The target is a DUF4397 domain-containing protein from Eubacteriales.

Target sequence: MLLPGNVFPITTARVRFYNAAVREPVQIYVNDRLVVSNLDFLNFTRFYNVAPGRYRITVYRSSNLRTPLVDTWMNFLQNNSYTVTLAGSGSNFWLESMAF

Starting nanobody, numbered sequentially along the chain: QVQLVESGGGLVQPGGSLRLSCAASGFTFSSALMTWVRQAPGKGPEWIADILGSGRTFRDDSTKGRFTISRDNAKNTLYLQMTSLKPEDTALYYCTAYNLTRPRSSPKSQYRGPGTQVTVSS

A model of the two together, with the target as the first chain:
């Protein structure tokens, strides 16, 4: 996995996360590895370099690491940059990606 | 219908300045996350900066101090002030909008303009 400081830069995708919905910090796991430990409301991460492919993305409130807010699969294509936005309200949350 | 229309690009000499505008219509501009992105020929898109409806901004370090994002919610217009321009700033500059207030069932949350060309050359 190429997320931190990759040394295989031939083909990559770039992904950042945005917390648009949850009014406390969240944690984000990518393929069951903790990638984002503290993403506050209305904040962005930096861009992570990732190998193109399919990834499981799981989001938790920092206050409750037992029950995910979102657990879904996303595809990231090479030579694209993505903002993956945590959207929703109340008890209904989801992820949306925007490639640019 | 949502429209985003960029303007203010053109040919400028190194060291020069430009102010880009993105005129928006067809959605609630004041609640949208607005973003500037650029794309040079043969390269992938490069994020420049975001601005929330509140005016809070996030920006890329590579253009820090030279590019300033701002918005005028009364005029439904997004701006990018560029100074100390360099040849490597040559690119198509476009804005995007993300509508934070739409219901999940709505198919239209993200929009992108056609862009305005900036060319920095002597």
């Amino acid at each position: 996995m190429l997320l931190p400081g990759n040394v295989f830069p031939i083909t990559t995708a770039r992904v950042r996360f945005y917390n648009a919905a949850v009014r406390e910090p969240v944690q984000i796991y990518v393929n069951d590895r903790l990638v984002v430990s503290n993403l506050d409301f209305l904040n962005f991460t930096r861009f992570y370099n990732v190998a193109p492919g399919r990834y499981r993305i799981t989001v938790y409130r920092s206050s409750n690491l037992r029950t995910p807010l979102v657990d879904t699969w996303m595809n990231f294509l090479q030579n694209n940059s993505y903002t993956v936005t945590l959207a929703g309200s109340g008890s209904n949350f989801w992820l949306e990606s925007m490639a640019f | 219908q949502v429209q985003l229309v960029e303007s203010g690009g053109g040919l400028v000499q190194p060291g020069g300045s430009l102010r880009l505008s993105c005129a928006a219509s067809g959605f609630t501009f004041s609640s949208a996350l607005m973003t500037w992105v650029r794309q040079a020929p043969g390269k992938g898109p490069e994020w420049i900066a975001d601005i929330l409806g509140s005016g809070r901004t996030f920006r890329d370090d590579s253009t820090k101090g030279r590019f300033t994002i701002s918005r005028d919610n009364a005029k439904n217009t997004l701006y990018l002030q560029m100074t100390s321009l360099k040849p490597e700033d040559t690119a198509l500059y476009y804005c995007t909008a993300y509508n934070l207030t739409r219901p999940r069932s709505s198919p239209k949350s993200q929009y992108r303009g056609p862009g305005t060309q900036v060319t920095v050359s002597s």

All structures and binding outcomes described here were computed, not measured.

## Mutant 1: Leu33→Met and Arg56→Ser

In the starting nanobody, Leu33 of CDR1 lay against the target's Tyr18 and Phe44, and Arg56 of CDR2 hydrogen-bonded to target Asn43. With methionine and serine in their places, the mutant ranked lower than the start. It had no reliable pose to inspect, but serine may have been too short to reach Asn43, or methionine may have fitted the rings poorly.

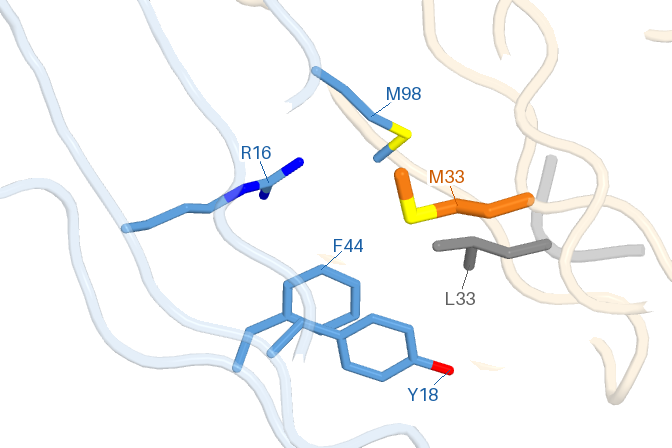
Leu33→Met beside target Arg16, Tyr18, Phe44 and Met98, with the old side chain gray, the new one orange and target residues blue. Each close-up shows one of several predicted models, with close polar atoms joined by dashes; the text counts only contacts that most of the models share.

## Mutant 2: Leu52→Thr

Leu52 in CDR2 rested on the target's Leu42. Threonine here reduced predicted binding. The modelled complex was uncertain, though a shorter, more polar side chain would plausibly cover that leucine less well.

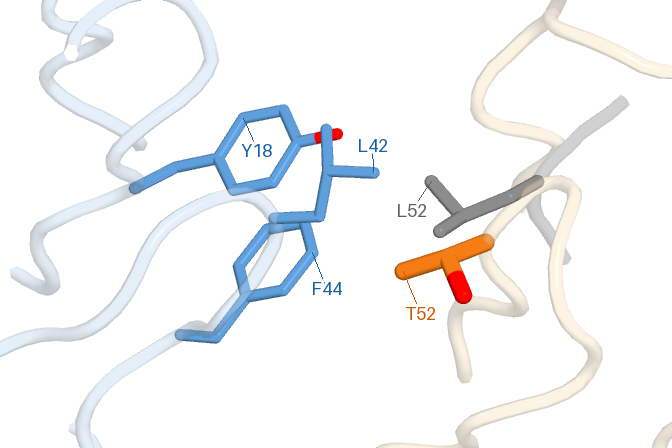
Leu52→Thr near target Tyr18, Leu42 and Phe44.

## Mutant 3: Thr57→Phe and Arg104→Pro

Thr57 in CDR2 made no lasting contact, whereas Arg104 in CDR3 lay against the target's Trp94. The pair's predicted effect was negative, and the start remained the running best. No dependable pose emerged. Proline may have cost the tryptophan contact or bent the loop, but the phenylalanine could also have contributed.

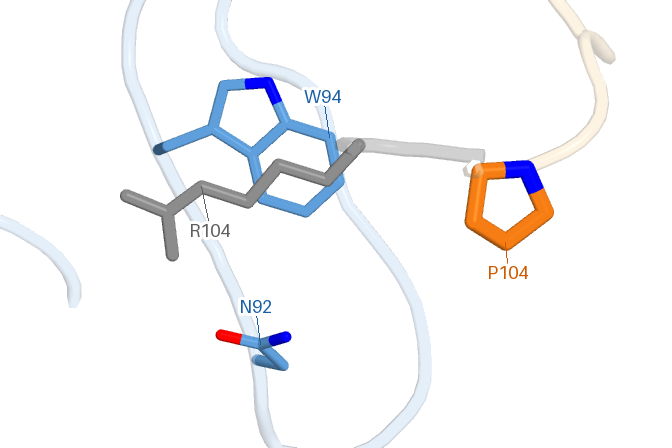
Arg104→Pro laid onto the earlier design's pose, with target Asn92 and Trp94.

## Mutant 4: Pro103→Arg

Pro103 in CDR3 had no consistent partner on the target. The arginine mutant ranked higher and became the running best. Its new side chain only grazed target Trp94, so the gain may owe as much to freeing the backbone from proline as to that contact.

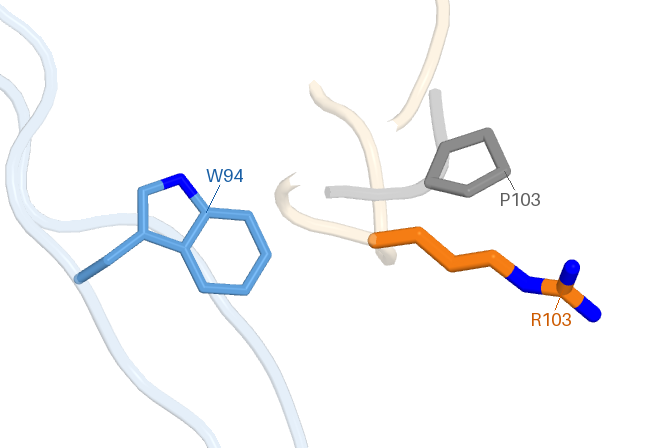
Pro103→Arg beside target Trp94.

## Mutant 5: Leu33→Phe and Ser109→Thr

The binder's Leu33 sat on target Tyr18 and Phe44, while Ser109 in CDR3 hydrogen-bonded to target Glu96. Computed binding went down sharply when both were replaced, and the nanobody could not be placed with confidence. Each mutation adds bulk, so crowding at either site was possible.

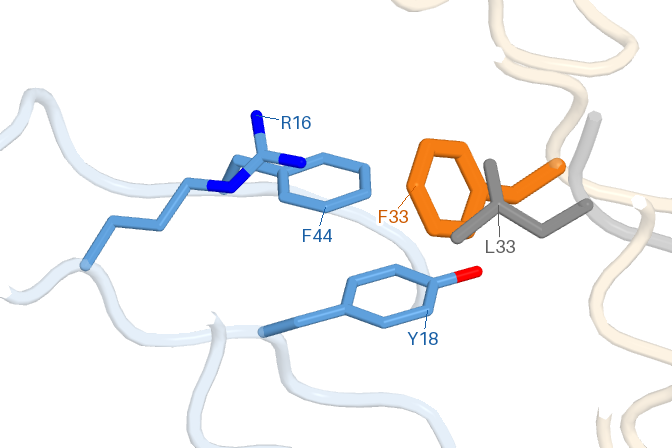
Leu33→Phe with target Arg16, Tyr18 and Phe44.

## Mutant 6: Leu52→Asn and Phe58→Trp

In the running best's CDR2, Leu52 brushed target Tyr18, Leu42 and Phe44, and Phe58 pressed against target Asn43 and Phe44. This mutant ranked far lower. Its binding geometry was unresolved, but a polar amide may suit this largely hydrophobic patch badly, and an indole may be too large.

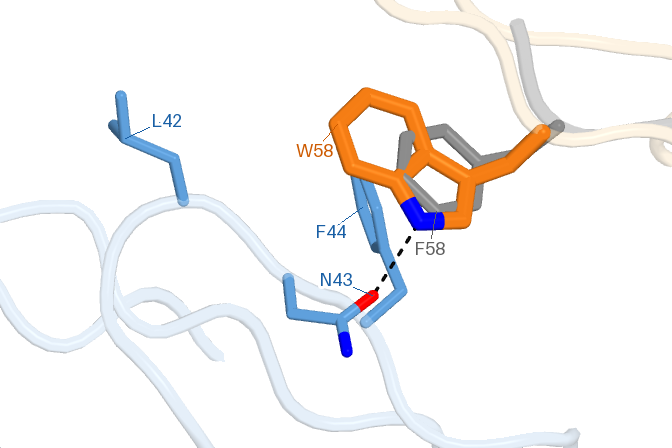
Phe58→Trp with target Leu42, Asn43 and Phe44.

## Mutant 7: Arg103→Met

The binder's Arg103 lightly touched target Trp94. Methionine was predicted to weaken binding, so arginine stayed. The new side chain found no stable contact, which suggests that removing proline was not the whole story and that a flat group near the tryptophan may help.

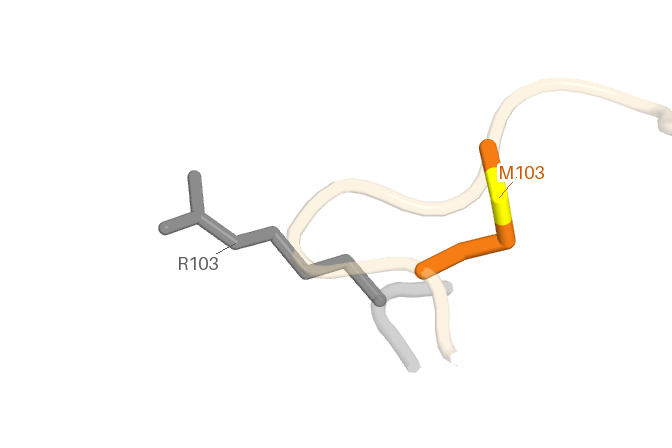
Arg103→Met, with the old binder laid onto the new pose and no target residue close enough to draw.

## Mutant 8: Leu33→Met

This time methionine alone replaced the binder's Leu33, the partner of target Tyr18 and Phe44. Predicted binding was greatly reduced, and no convincing pose remained. Since both residues are hydrophobic, the site probably depends on leucine's compact, branched shape.

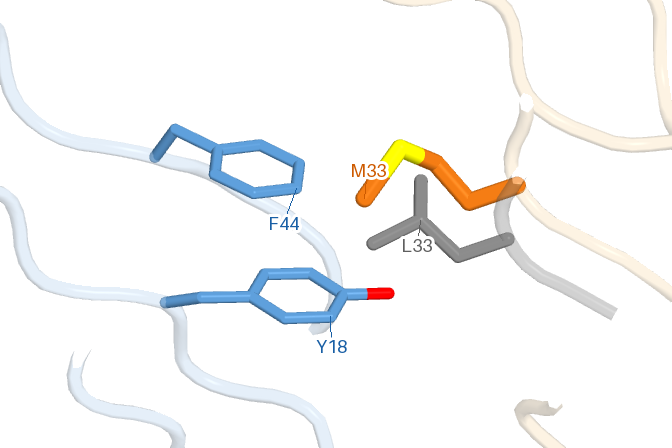
Leu33→Met against target Tyr18 and Phe44.

## Mutant 9: Thr101→Ser and Arg103→Phe

In CDR3, Thr101 skimmed target Trp94 and Glu96, and Arg103 skimmed the same tryptophan. Computed binding went up, and both mutations were carried forward.

Ser101 now hydrogen-bonded to target Glu96, while Phe103 still only grazed Trp94. The binder's Arg104 and Lys108 also gained hydrogen bonds to the backbone of target Phe93 and Ser97, respectively. The loop seems to have settled better along that strand, though neither mutation can be credited alone.

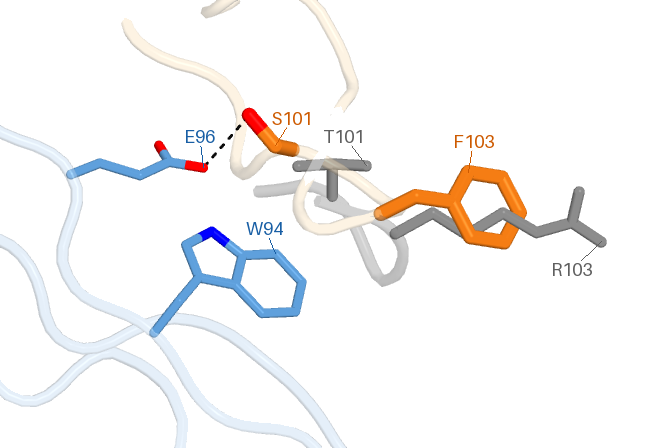
Thr101→Ser and Arg103→Phe with target Trp94 and Glu96.

## Mutant 10: Arg104→Thr

The binder's Arg104 now both leaned on target Trp94 and bonded to the backbone of target Phe93. Threonine had a strongly negative predicted effect. There was no trustworthy pose, but so short a residue would hardly be expected to span the ring and reach that backbone.

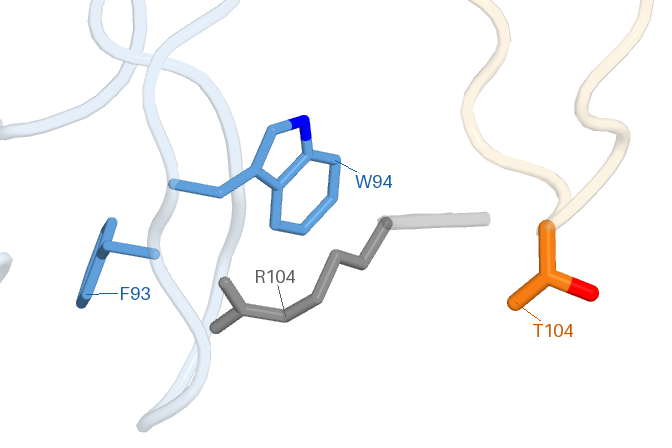
Arg104→Thr laid onto the earlier design's pose, with target Phe93 and Trp94.

## Mutant 11: Ser101→Arg and Arg102→Lys

Ser101 held its hydrogen bond to target Glu96. Its CDR3 neighbour Arg102, salt-bridged to that glutamate at the start, by now only brushed target Trp94. The two mutations improved predicted binding, giving a new running best.

Arg101 formed a salt bridge with target Glu96 and a backbone-to-backbone hydrogen bond with target Gly88. Lys102 rested on target Ser89 and made a backbone hydrogen bond to it. The binder's Asp50 and Leu100 gained packing against target Phe44 and Ala87, respectively, while its Arg104 and Lys108 lost their bonds to the target backbone. Pairing the acid and engaging the adjacent target loop probably outweighed those losses.

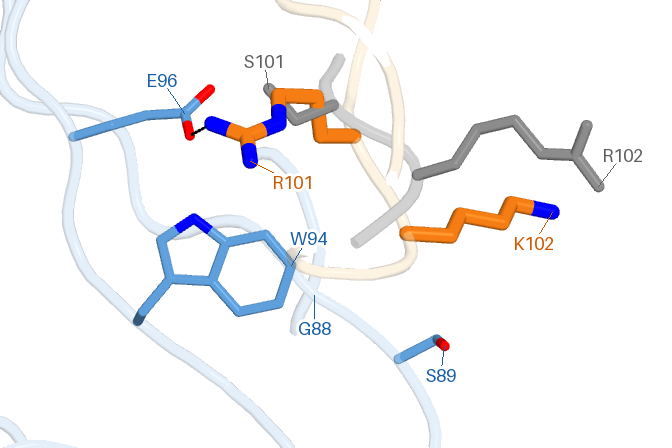
Ser101→Arg and Arg102→Lys with target Gly88, Ser89, Trp94 and Glu96.

## Mutant 12: Arg101→Lys

This mutation kept the positive charge of the binder's Arg101, which linked target Glu96 and Gly88. The mutant ranked far below the running best. Lys101 held no steady contact, and binder Asp50 and Lys102 lost their packing on target Phe44 and Ser89. Charge alone was apparently insufficient: arginine's longer reach and forked hydrogen-bonding group may hold the loop in position.

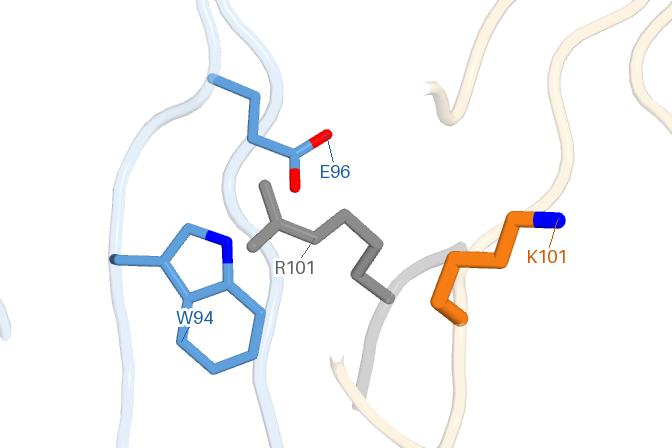
Arg101→Lys near target Trp94 and Glu96.

## Mutant 13: Leu33→Phe and Phe103→Tyr

The binder's Leu33 contacted target Tyr18 and Phe44, and its Phe103 lightly touched target Ser89 and Trp94. Together the mutations were predicted to weaken binding greatly.

Phe33 kept Phe44 but lost Tyr18, and Tyr103 grazed only Trp94. Binder Lys108 regained its bond to the target's Ser97 backbone, but binder Asp50, Leu100 and Arg101 lost their respective contacts with target Phe44, Ala87 and Gly88. An oversized residue at 33 may have shifted the nanobody, consistent with the other mutants there, although the tyrosine's share is unknown.

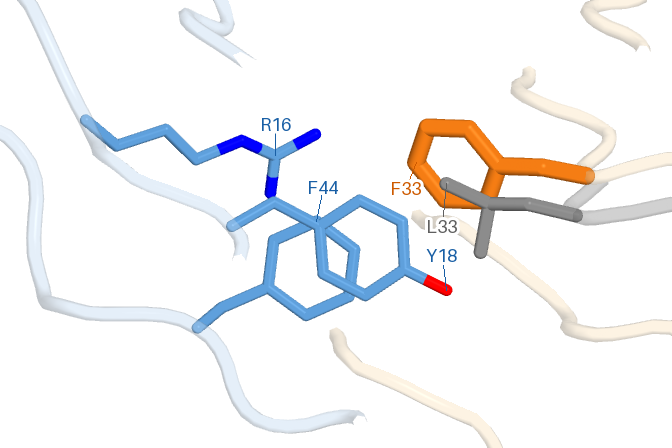
Leu33→Phe beside target Arg16, Tyr18 and Phe44.

## Mutant 14: Tyr98→Lys

Tyr98 in CDR3 lay across target Thr85 and Met98 and hydrogen-bonded to target Glu96. With lysine, computed binding fell steeply and the pose became uncertain. Lysine could in principle pair with the glutamate, but it probably could not replace the ring's packing.

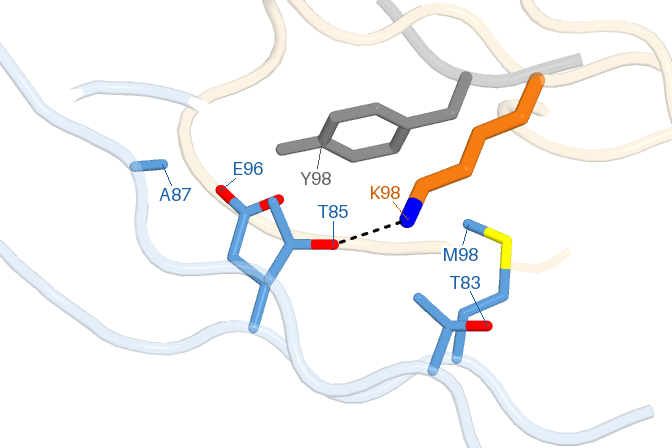
Tyr98→Lys among target Thr83, Thr85, Ala87, Glu96 and Met98.

## Mutant 15: Tyr98→Phe and Phe103→Pro

Here binder Tyr98 gave up its hydroxyl, the likely donor to target Glu96, and proline replaced binder Phe103, which had skimmed target Ser89 and Trp94. Predicted binding was much reduced, with no well-defined complex. The missing hydrogen bond, a stiffened loop or both could be responsible.

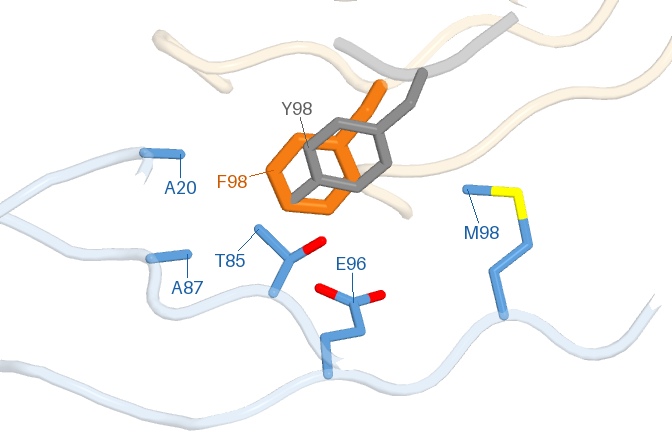
Tyr98→Phe among target Ala20, Thr85, Ala87, Glu96 and Met98.

## Mutant 16: Gln110→Gly

Gln110 in CDR3 hydrogen-bonded to the backbone of target Ser97 and lay against target Met98. Removing its side chain had a large negative predicted effect. Gly110 lost the bond and kept only a faint contact with the methionine, and it may also have loosened the loop.

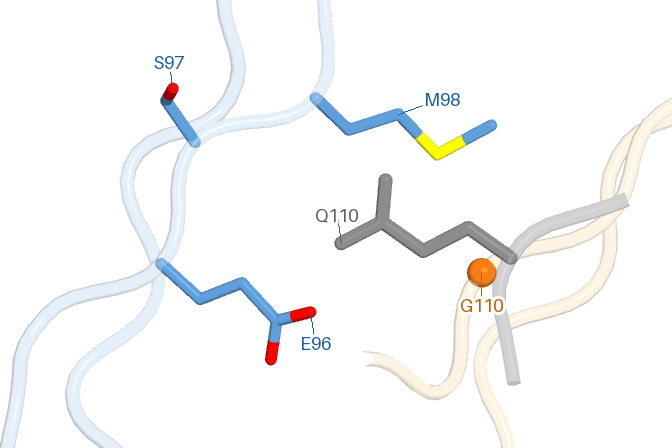
Gln110→Gly with target Glu96, Ser97 and Met98.

## Mutant 17: Lys102→Gln and Gln110→Ile

The binder's Lys102 engaged target Ser89, and its Gln110 engaged target Ser97 and Met98. The double mutant ranked far lower and gave no reliable pose. Isoleucine's side chain cannot hydrogen-bond, which offers one explanation, but the effect of the mutation at 102 was not separated.

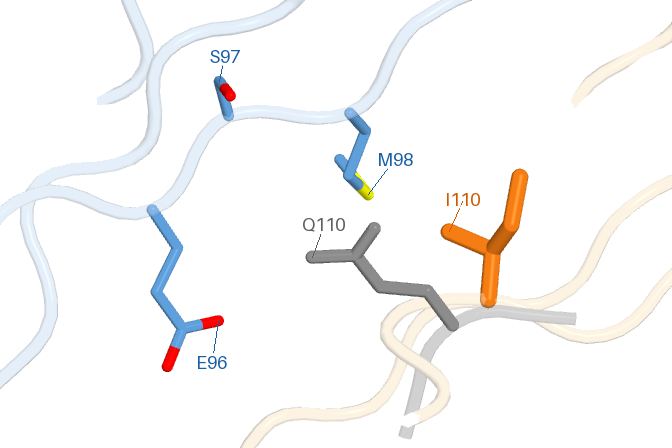
Gln110→Ile with target Glu96, Ser97 and Met98.

## The overall best and what the predictions favor

Mutant 11 was the overall best, carrying Thr101→Arg, Arg102→Lys and Pro103→Phe relative to the start. It ranked far higher than the starting nanobody, and its interface was predicted with moderate confidence.

Final sequence: QVQLVESGGGLVQPGGSLRLSCAASGFTFSSALMTWVRQAPGKGPEWIADILGSGRTFRDDSTKGRFTISRDNAKNTLYLQMTSLKPEDTALYYCTAYNLRKFRSSPKSQYRGPGTQVTVSS

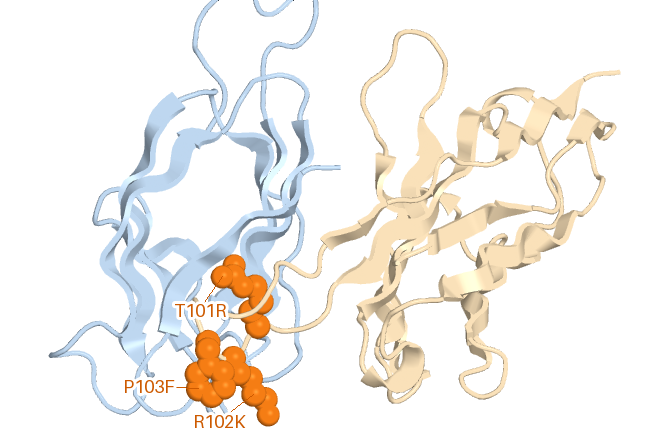
The whole final complex, with the target pale blue, the binder pale orange and side chains that differ from the start as orange spheres.

The predictions favor a CDR3 that combines packing with hydrogen bonds along the target's strand from Trp94 to Met98. On the binder, that means tyrosine at 98 and arginine at 101 to meet target Glu96, arginine at 104 against target Trp94, and glutamine at 110 for target Ser97 and Met98. Lys102 and Phe103 suited this loop, though neither was tested alone.

The target's patch of Tyr18, Leu42 and Phe44 favors closely fitted hydrophobic residues: leucine at binder positions 33 and 52, and probably phenylalanine at 58. The framework's Val37, Pro45 and Trp47 surrounded target Phe100, and binder Asp50 formed a salt bridge with target Arg16, but none of these was varied.

The predictions argue against shortening binder residues 104 or 110, removing the ring at 98, or placing proline at 103. They also disfavor two seemingly conservative swaps, methionine at 33 and lysine at 101, where shape appears to matter beyond hydrophobicity or charge.